Side-chain edits at the interface between a nanobody and ApaG

A site made of β-strands and loops asks a binder to cover nonpolar side chains while compensating for the water it displaces from backbone and polar groups. The target here, the Co2+/Mg2+ efflux protein ApaG from Deinococcales, presented such a surface to a nanobody (VHH). All structures and outcomes below were computed, and no affinity was measured.

Target sequence: MPEDFEITVHTQYLPERSSENHFVFVYFIRIENRGQETAQLLERHWLINDGEGRSMEVHGAGVVGEQPRFAPGGVFEYNSSVAVNSTPGVMRGTYTFALEGGERFEVLIPPFALRLPENLRELN

Starting nanobody: QVQLVESGGGLVQPGGRLRLSCAASGFTFDDYSFQWYRQSPGTERELVAAIDIVGGYTDYGDSVKGRFTISRDNAKTTVYLEMNSLKPEDTATYYCSAHDVANEYWGRGTQVTVSS

Here is the predicted structure of the unmutated complex.
Amino acid sequence: MPEDFEITVHTQYLPERSSENHFVFVYFIRIENRGQETAQLLERHWLINDGEGRSMEVHGAGVVGEQPRFAPGGVFEYNSSVAVNSTPGVMRGTYTFALEGGERFEVLIPPFALRLPENLRELN
Amino acid sequence: QVQLVESGGGLVQPGGRLRLSCAASGFTFDDYSFQWYRQSPGTERELVAAIDIVGGYTDYGDSVKGRFTISRDNAKTTVYLEMNSLKPEDTATYYCSAHDVANEYWGRGTQVTVSS
Repeated sequence: MPEDFEITVHTQYLPERSSENHFVFVYFIRIENRGQETAQLLERHWLINDGEGRSMEVHGAGVVGEQPRFAPGGVFEYNSSVAVNSTPGVMRGTYTFALEGGERFEVLIPPFALRLPENLRELN
Repeated sequence: QVQLVESGGGLVQPGGRLRLSCAASGFTFDDYSFQWYRQSPGTERELVAAIDIVGGYTDYGDSVKGRFTISRDNAKTTVYLEMNSLKPEDTATYYCSAHDVANEYWGRGTQVTVSS
């Protein structure tokens, strides 16, 4: 169930893909089922805010083209990219899972920042 | 306009080799992860291989592990699938896809037929 899933996230700023008012990040996500029931990740929902309060909302099937099934102890890792027009931004959201019997539940993704690394912030 | 164009499919004998290419245009190639999928008539589309945007992480479907290799060339904006030790079960239409946080793009596919 929701509390059985461990989600960890870290990000990386991509300066070579970024420009004025266009900041590109990769986020890396690890999802682990610490529970006793098999569940399949069906959908993702993101809310992405930039440093000036503008938002983008995303709904989609799966992650990176996959809907992984998580047996007890199962792990899935993936990464993807996002861009914001100003920093720091923040991402938050949910994954929707289904049990083998068809019951659906949502798992919260811990909010995480989209921010420039310390060396680029200190140079300003 | 966004395009993903697969090529390199064809007829090959069992045990043979093929290299598929996916040429991409109309978006920032370097910011996307890429996947190869395949589909035979009457079946669901299945993941064959995936490659990330950094770190060189790759993933493969169980039936192709050890035989297929995905790679990307950012300078040529092209993704490849090296297919070795081909089997009749590998016969399918192969599709390239690209994903970022919000966008999903698909090619039209290229046919691979493994037959004696």

Residues were numbered sequentially along each chain, not by an antibody scheme. In the starting model, the binder's CDR1 lay against target R17 and S81, and CDR2 met target V26, N79 and S81. CDR3 paired its backbone with that of target S81 and covered nearby hydrophobic side chains, while framework residues Y37 and L47 met target G65 and E66. Each mutant was compared with the parent sequence, meaning the best design at that point.

The H99F edit in CDR3 decreased predicted affinity. The histidine had rested against target loop residues V64 and G65. Phenylalanine offered a larger ring without polar nitrogens, but the mutant could not be placed reliably on the target, so the cause remained unclear.

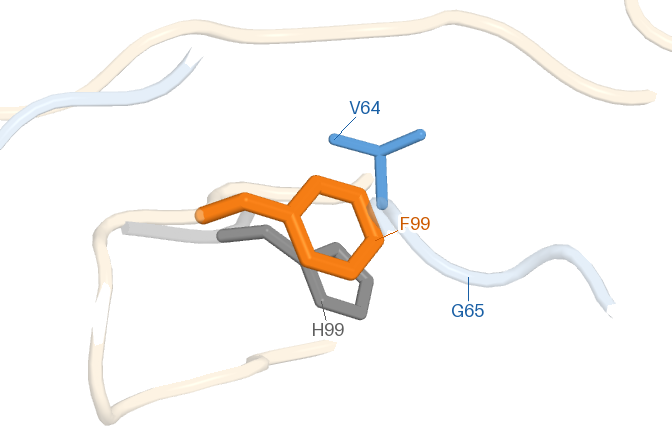
Binder edit H99F beside target V64 and G65, with the old side chain in gray, the new one in orange and target residues in blue. Each close-up shows one of several predicted models, with close polar atoms joined by dashes; the text counts only contacts that most of the models share.

Predicted affinity decreased with S33I/D52F/A102G, which altered all three CDRs. Binder S33 had grazed target V64, D52 had hydrogen-bonded to target N79, and A102 had touched target V58. The edits added nonpolar bulk at the first two positions and removed the methyl group at the third. No dependable complex emerged, and their effects could not be separated.

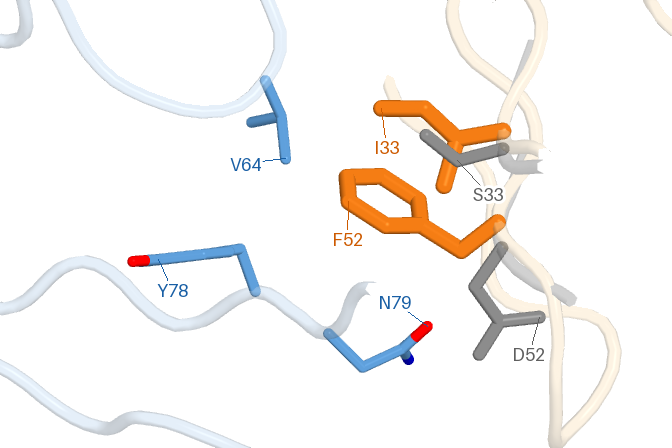
Binder edits D52F and S33I with target V64, Y78 and N79.

D100E, in CDR3, led to a decrease in predicted affinity. The aspartate had made only marginal contact with target R44, S80 and S81. Glutamate kept the charge and added a methylene group, but the mutant's binding mode was uncertain, and those faint contacts did not explain the loss.

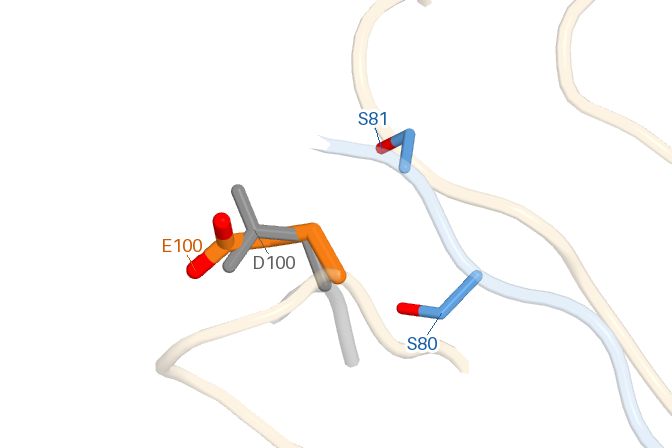
Binder edit D100E near target S80 and S81.

The CDR2 edit D52Q greatly increased predicted affinity. Aspartate had engaged only target N79. Glutamine kept a hydrogen bond to that residue, bonded to the backbone of target E77 and N79, and lay against target Y78. Its extra length and amide donor, which aspartate lacks, probably suited the exposed backbone of this strand. Binder S33 and Q35 also gained contacts with the target's V64–G65 loop. This mutant became the parent sequence.

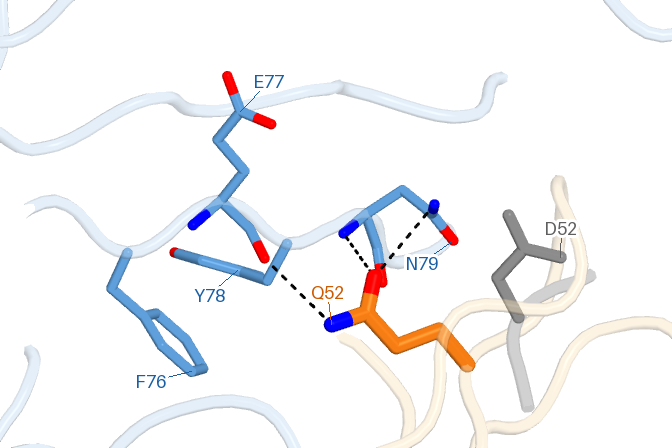
Binder edit D52Q alongside target F76, E77, Y78 and N79.

For S33V/A50H/H99Q, with one edit in each CDR, predicted affinity decreased sharply. In the parent sequence, binder S33, A50 and H99 together lined the target loop from V64 to E66. Enlarging positions 33 and 50 may have crowded that loop, although no trustworthy model showed this and no single edit could be blamed.

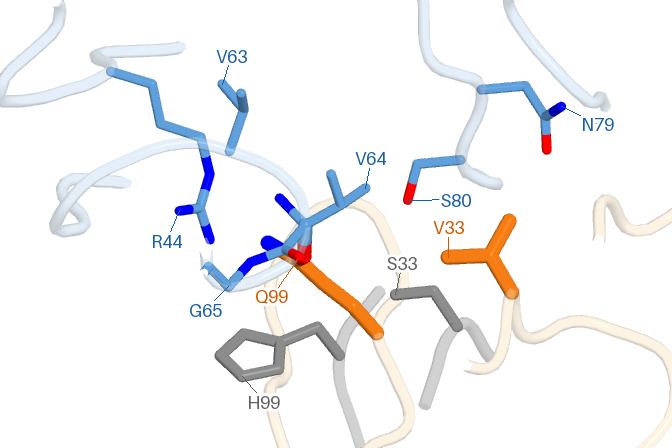
Binder edits H99Q and S33V amid target residues including V64, G65, N79 and S80.

T28S/Y57K/V101A increased predicted affinity. In CDR1, S28 formed a hydrogen bond to the target's helical R17, where threonine had made no lasting contact. In CDR2, K57 only skirted target F76 and E77, much as tyrosine had skirted target N79. In CDR3, A101 gave up valine's packing against target W46 and S81, but still touched target Y27 and V82 and kept its backbone hydrogen bonds. Binder V54 gained contact with target N79, and binder A102 shifted from target V58 to M56. The gain could not be assigned to one edit, and all three were carried forward.

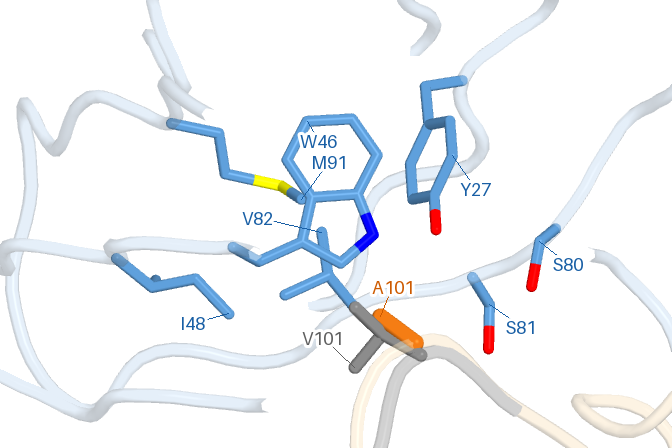
Binder edit V101A with surrounding target residues including Y27, W46, S81 and V82.

The Q52S/I53F/A101M mutant, changed in CDR2 and CDR3, showed decreased predicted affinity. F53 added contacts with target L14 and V26, and M101 reached target W46, I48 and V58. Serine at 52, however, lost the glutamine's hydrogen bonds to the target strand. The broader hydrophobic contact apparently did not compensate, though the larger side chains may have carried costs of their own.

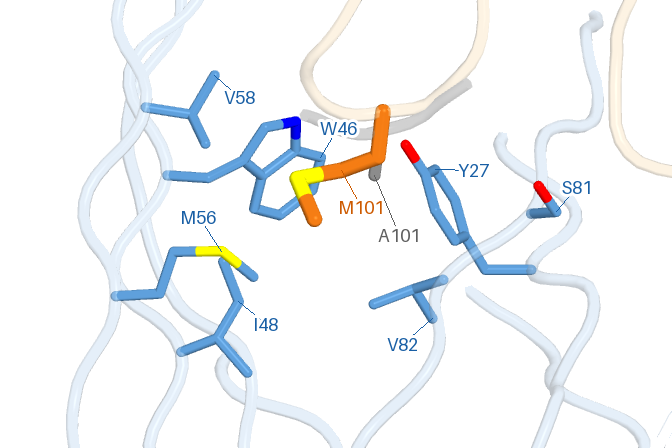
Binder edit A101M among target residues including Y27, W46, I48, V58 and V82.

A large decrease in predicted affinity followed A50K in CDR2. Alanine had sat against target E66, and lysine added a salt bridge to it. Despite this and some gains elsewhere, binder S33 and Q35 lost their hold on target V64 and G65. Fitting in the long side chain probably disturbed the neighboring contacts by more than the charge pair repaid.

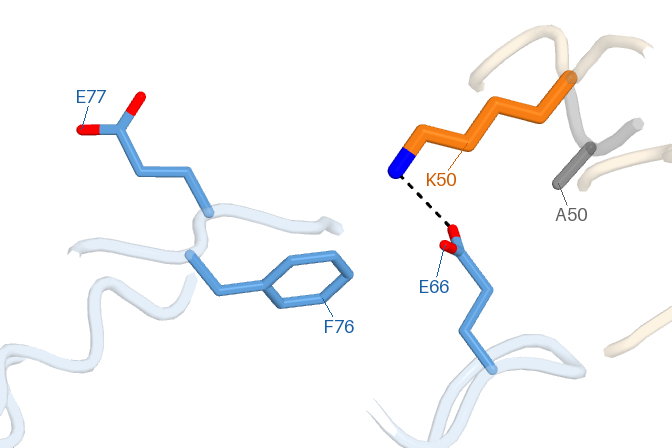
Binder edit A50K with target E66, F76 and E77.

Q35E, in CDR1, strongly decreased predicted affinity. Glutamine had hydrogen-bonded to the backbone of target V64 and packed against V64 and G65, whereas glutamate retained only the G65 contact. The two side chains are nearly the same shape, so the likely causes were the missing amide donor and a negative charge brought close to the loop.

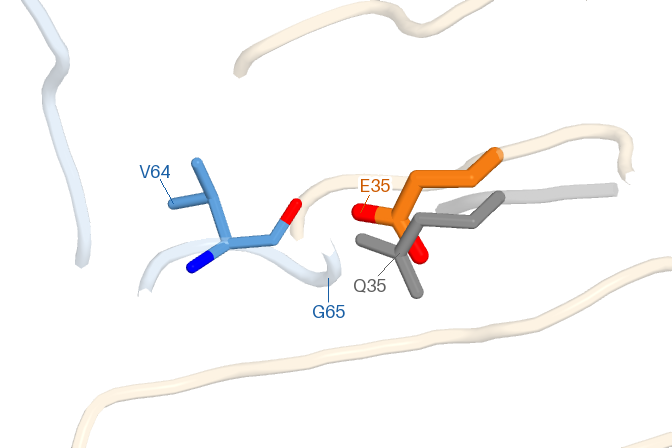
Binder edit Q35E next to target V64 and G65.

With A50Q in CDR2, predicted affinity decreased substantially. Glutamine preserved alanine's contact with target E66, added a hydrogen bond to it and reached target V64. These gains did not explain the result. Taken with A50K, it suggested that position 50 had little room for a long polar side chain, charged or neutral.

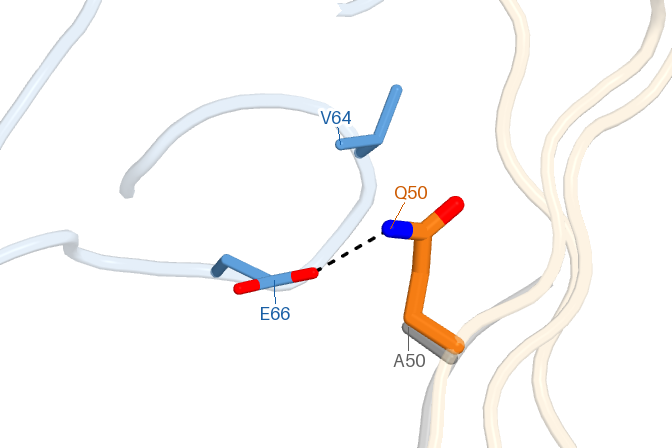
Binder edit A50Q beside target V64 and E66.

S28N/I53T/A101H, spanning the three CDRs, left predicted affinity about unchanged. N28 kept the hydrogen bond to target R17. T53 kept its backbone bond to target N79 but lost isoleucine's packing against target S80 and S81. H101 preserved alanine's contacts and added hydrogen bonds to target S80 and S81. The edits may each have been neutral or may have offset one another, and the parent sequence was retained.

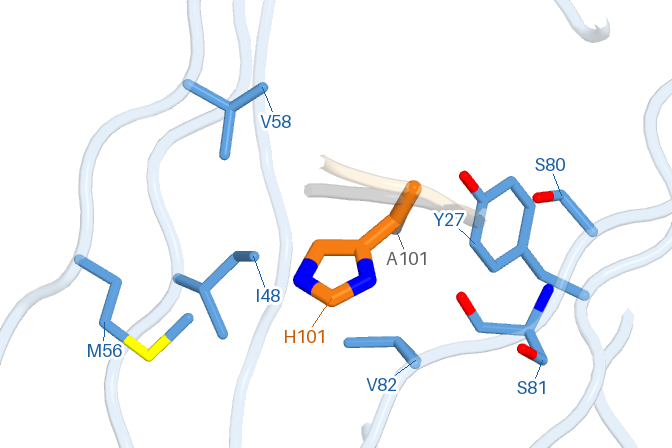
Binder edit A101H with target residues including Y27, S80, S81 and V82.

Predicted affinity decreased steeply for the CDR3 mutant A101D. The backbone bonds to target R44 and S81 persisted, as did contact with target Y27 and V82, although binder A102 lost contact with target M56. The likeliest penalty was stripping water from a carboxylate in largely nonpolar surroundings, a cost that the uncharged residues tried here would not have paid.

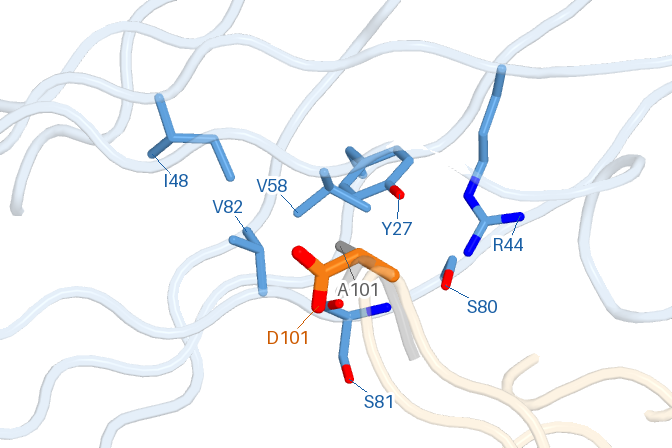
Binder edit A101D amid target residues including Y27, R44, S81 and V82.

The I53Y edit in CDR2 decreased predicted affinity. Tyrosine maintained packing against target S80 and S81 and extended to target L14 and V26, but the backbone hydrogen bond from position 53 to target N79 disappeared. As in the mutant containing F53, a ring that covered more hydrophobic surface did not yield a better design, perhaps because its bulk fitted poorly beside the strand.

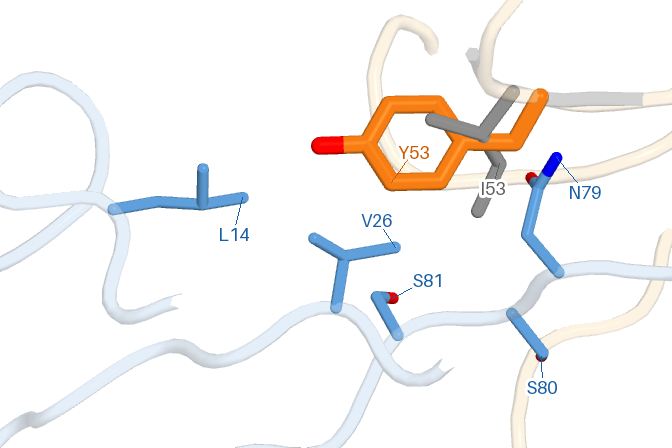
Binder edit I53Y with target L14, V26, N79, S80 and S81.

D59E, also in CDR2, brought a large decrease in predicted affinity. Aspartate had rested against target E66 despite their like charges, while glutamate only brushed target E66 and F76. The longer side chain thus lost packing and kept its negative charge, but so modest a change in contacts did not account for the size of the effect.

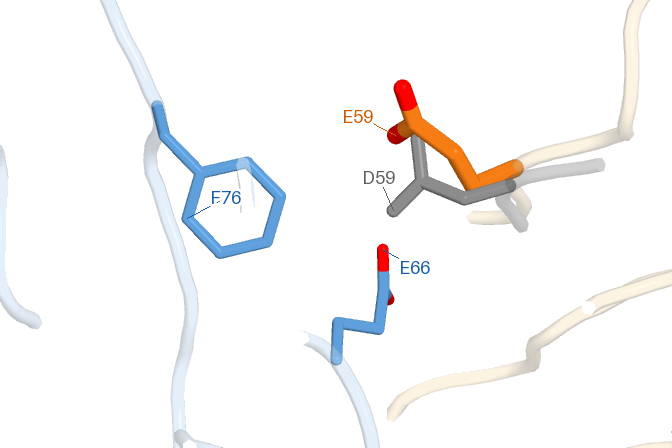
Binder edit D59E near target E66 and F76.

The CDR1 mutant S33Y had greatly decreased predicted affinity. Serine had fitted against target V64, and with tyrosine no reliable bound arrangement was found. Crowding was a plausible cause, consistent with the earlier mutants that carried isoleucine or valine here among other edits.

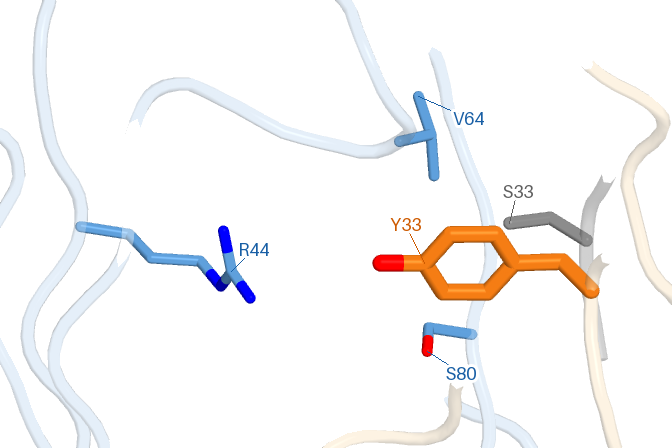
Binder edit S33Y with target R44, V64 and S80.

Made alone, Q52S in CDR2 decreased predicted affinity. Serine scarcely reached target N79, losing glutamine's hydrogen bonds to target E77 and N79 and its packing against target Y78. Binder V54 also lost its packing against target N79. Polarity alone therefore seemed insufficient at position 52, where the side chain apparently had to span the gap to the strand.

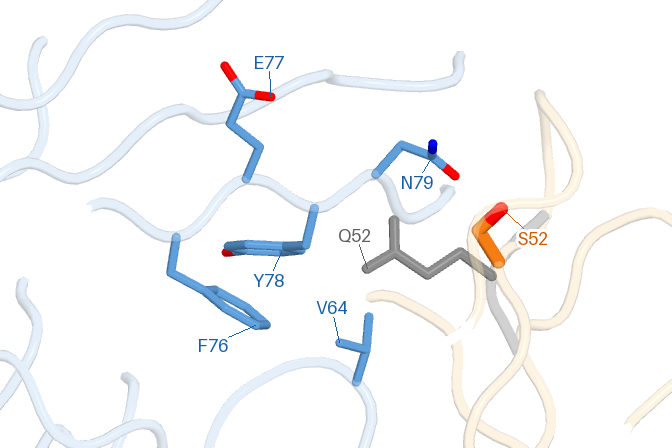
Binder edit Q52S alongside target V64, F76, E77, Y78 and N79.

Predicted affinity increased with I53Q in CDR2. Isoleucine had lain against target S80 and S81, with a backbone bond to target N79. Glutamine gave up that bond, stayed against S80 and hydrogen-bonded to both the backbone and the side chain of S81. Binder A101 gained a backbone bond to target S80, while binder D31 lost its bond to target S81 and binder V54 left target V26. An amide probably matched these serines better than a hydrocarbon or a ring did. This mutant became the parent sequence.

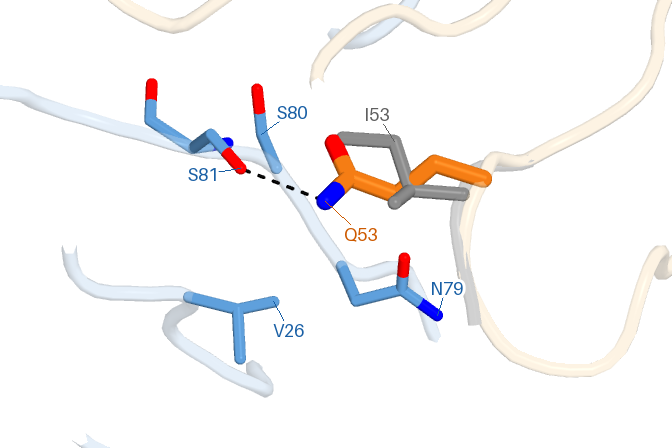
Binder edit I53Q with target V26, N79, S80 and S81.

The best design overall carried T28S/D52Q/I53Q/Y57K/V101A. Its predicted affinity was far higher than that of the starting nanobody, and its interface was modelled with confidence.

Final nanobody: QVQLVESGGGLVQPGGRLRLSCAASGFSFDDYSFQWYRQSPGTERELVAAIQQVGGKTDYGDSVKGRFTISRDNAKTTVYLEMNSLKPEDTATYYCSAHDAANEYWGRGTQVTVSS

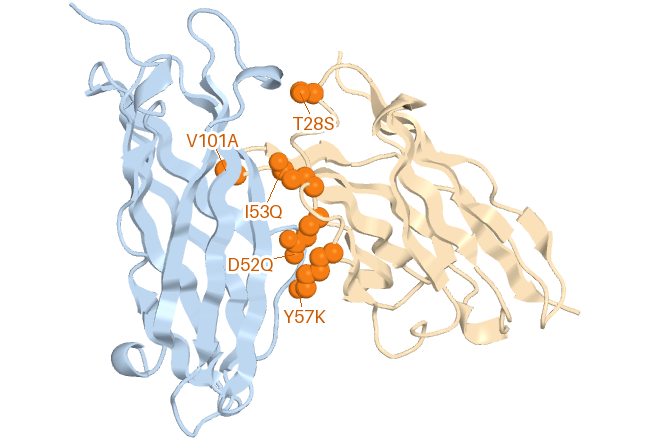
The whole final complex, with the target in pale blue, the binder in pale orange and side chains that differ from the start as orange spheres.

Overall, the predictions favored a binder that hydrogen-bonded along the target strand from E77 to S81. Glutamines at binder positions 52 and 53, each supported by a single edit, supplied long, neutral side chains for this purpose, and K57 joined them in the final model by bonding to the backbone of target E77. Binder position 101 paired its backbone with target S81 and was best kept uncharged beside target Y27 and V82, with alanine sufficient. Against the target's V64–E66 loop, the models favored small residues at binder positions 33 and 50, an amide donor at 35, and retention of H99 and D59. Binder D30 and D31 formed salt bridges with target R17, and framework Y37 and L47 supported the loop, though none of these was varied.

The predictions disfavored bulk at binder positions 33 and 50, negative charge at 35 and 101, a short side chain at 52, tyrosine at 53, and longer acids at 59 and 100. Extra hydrophobic contact or a new salt bridge did not by itself raise predicted affinity. The clearest computed gains came from neutral amides that reached the target's backbone.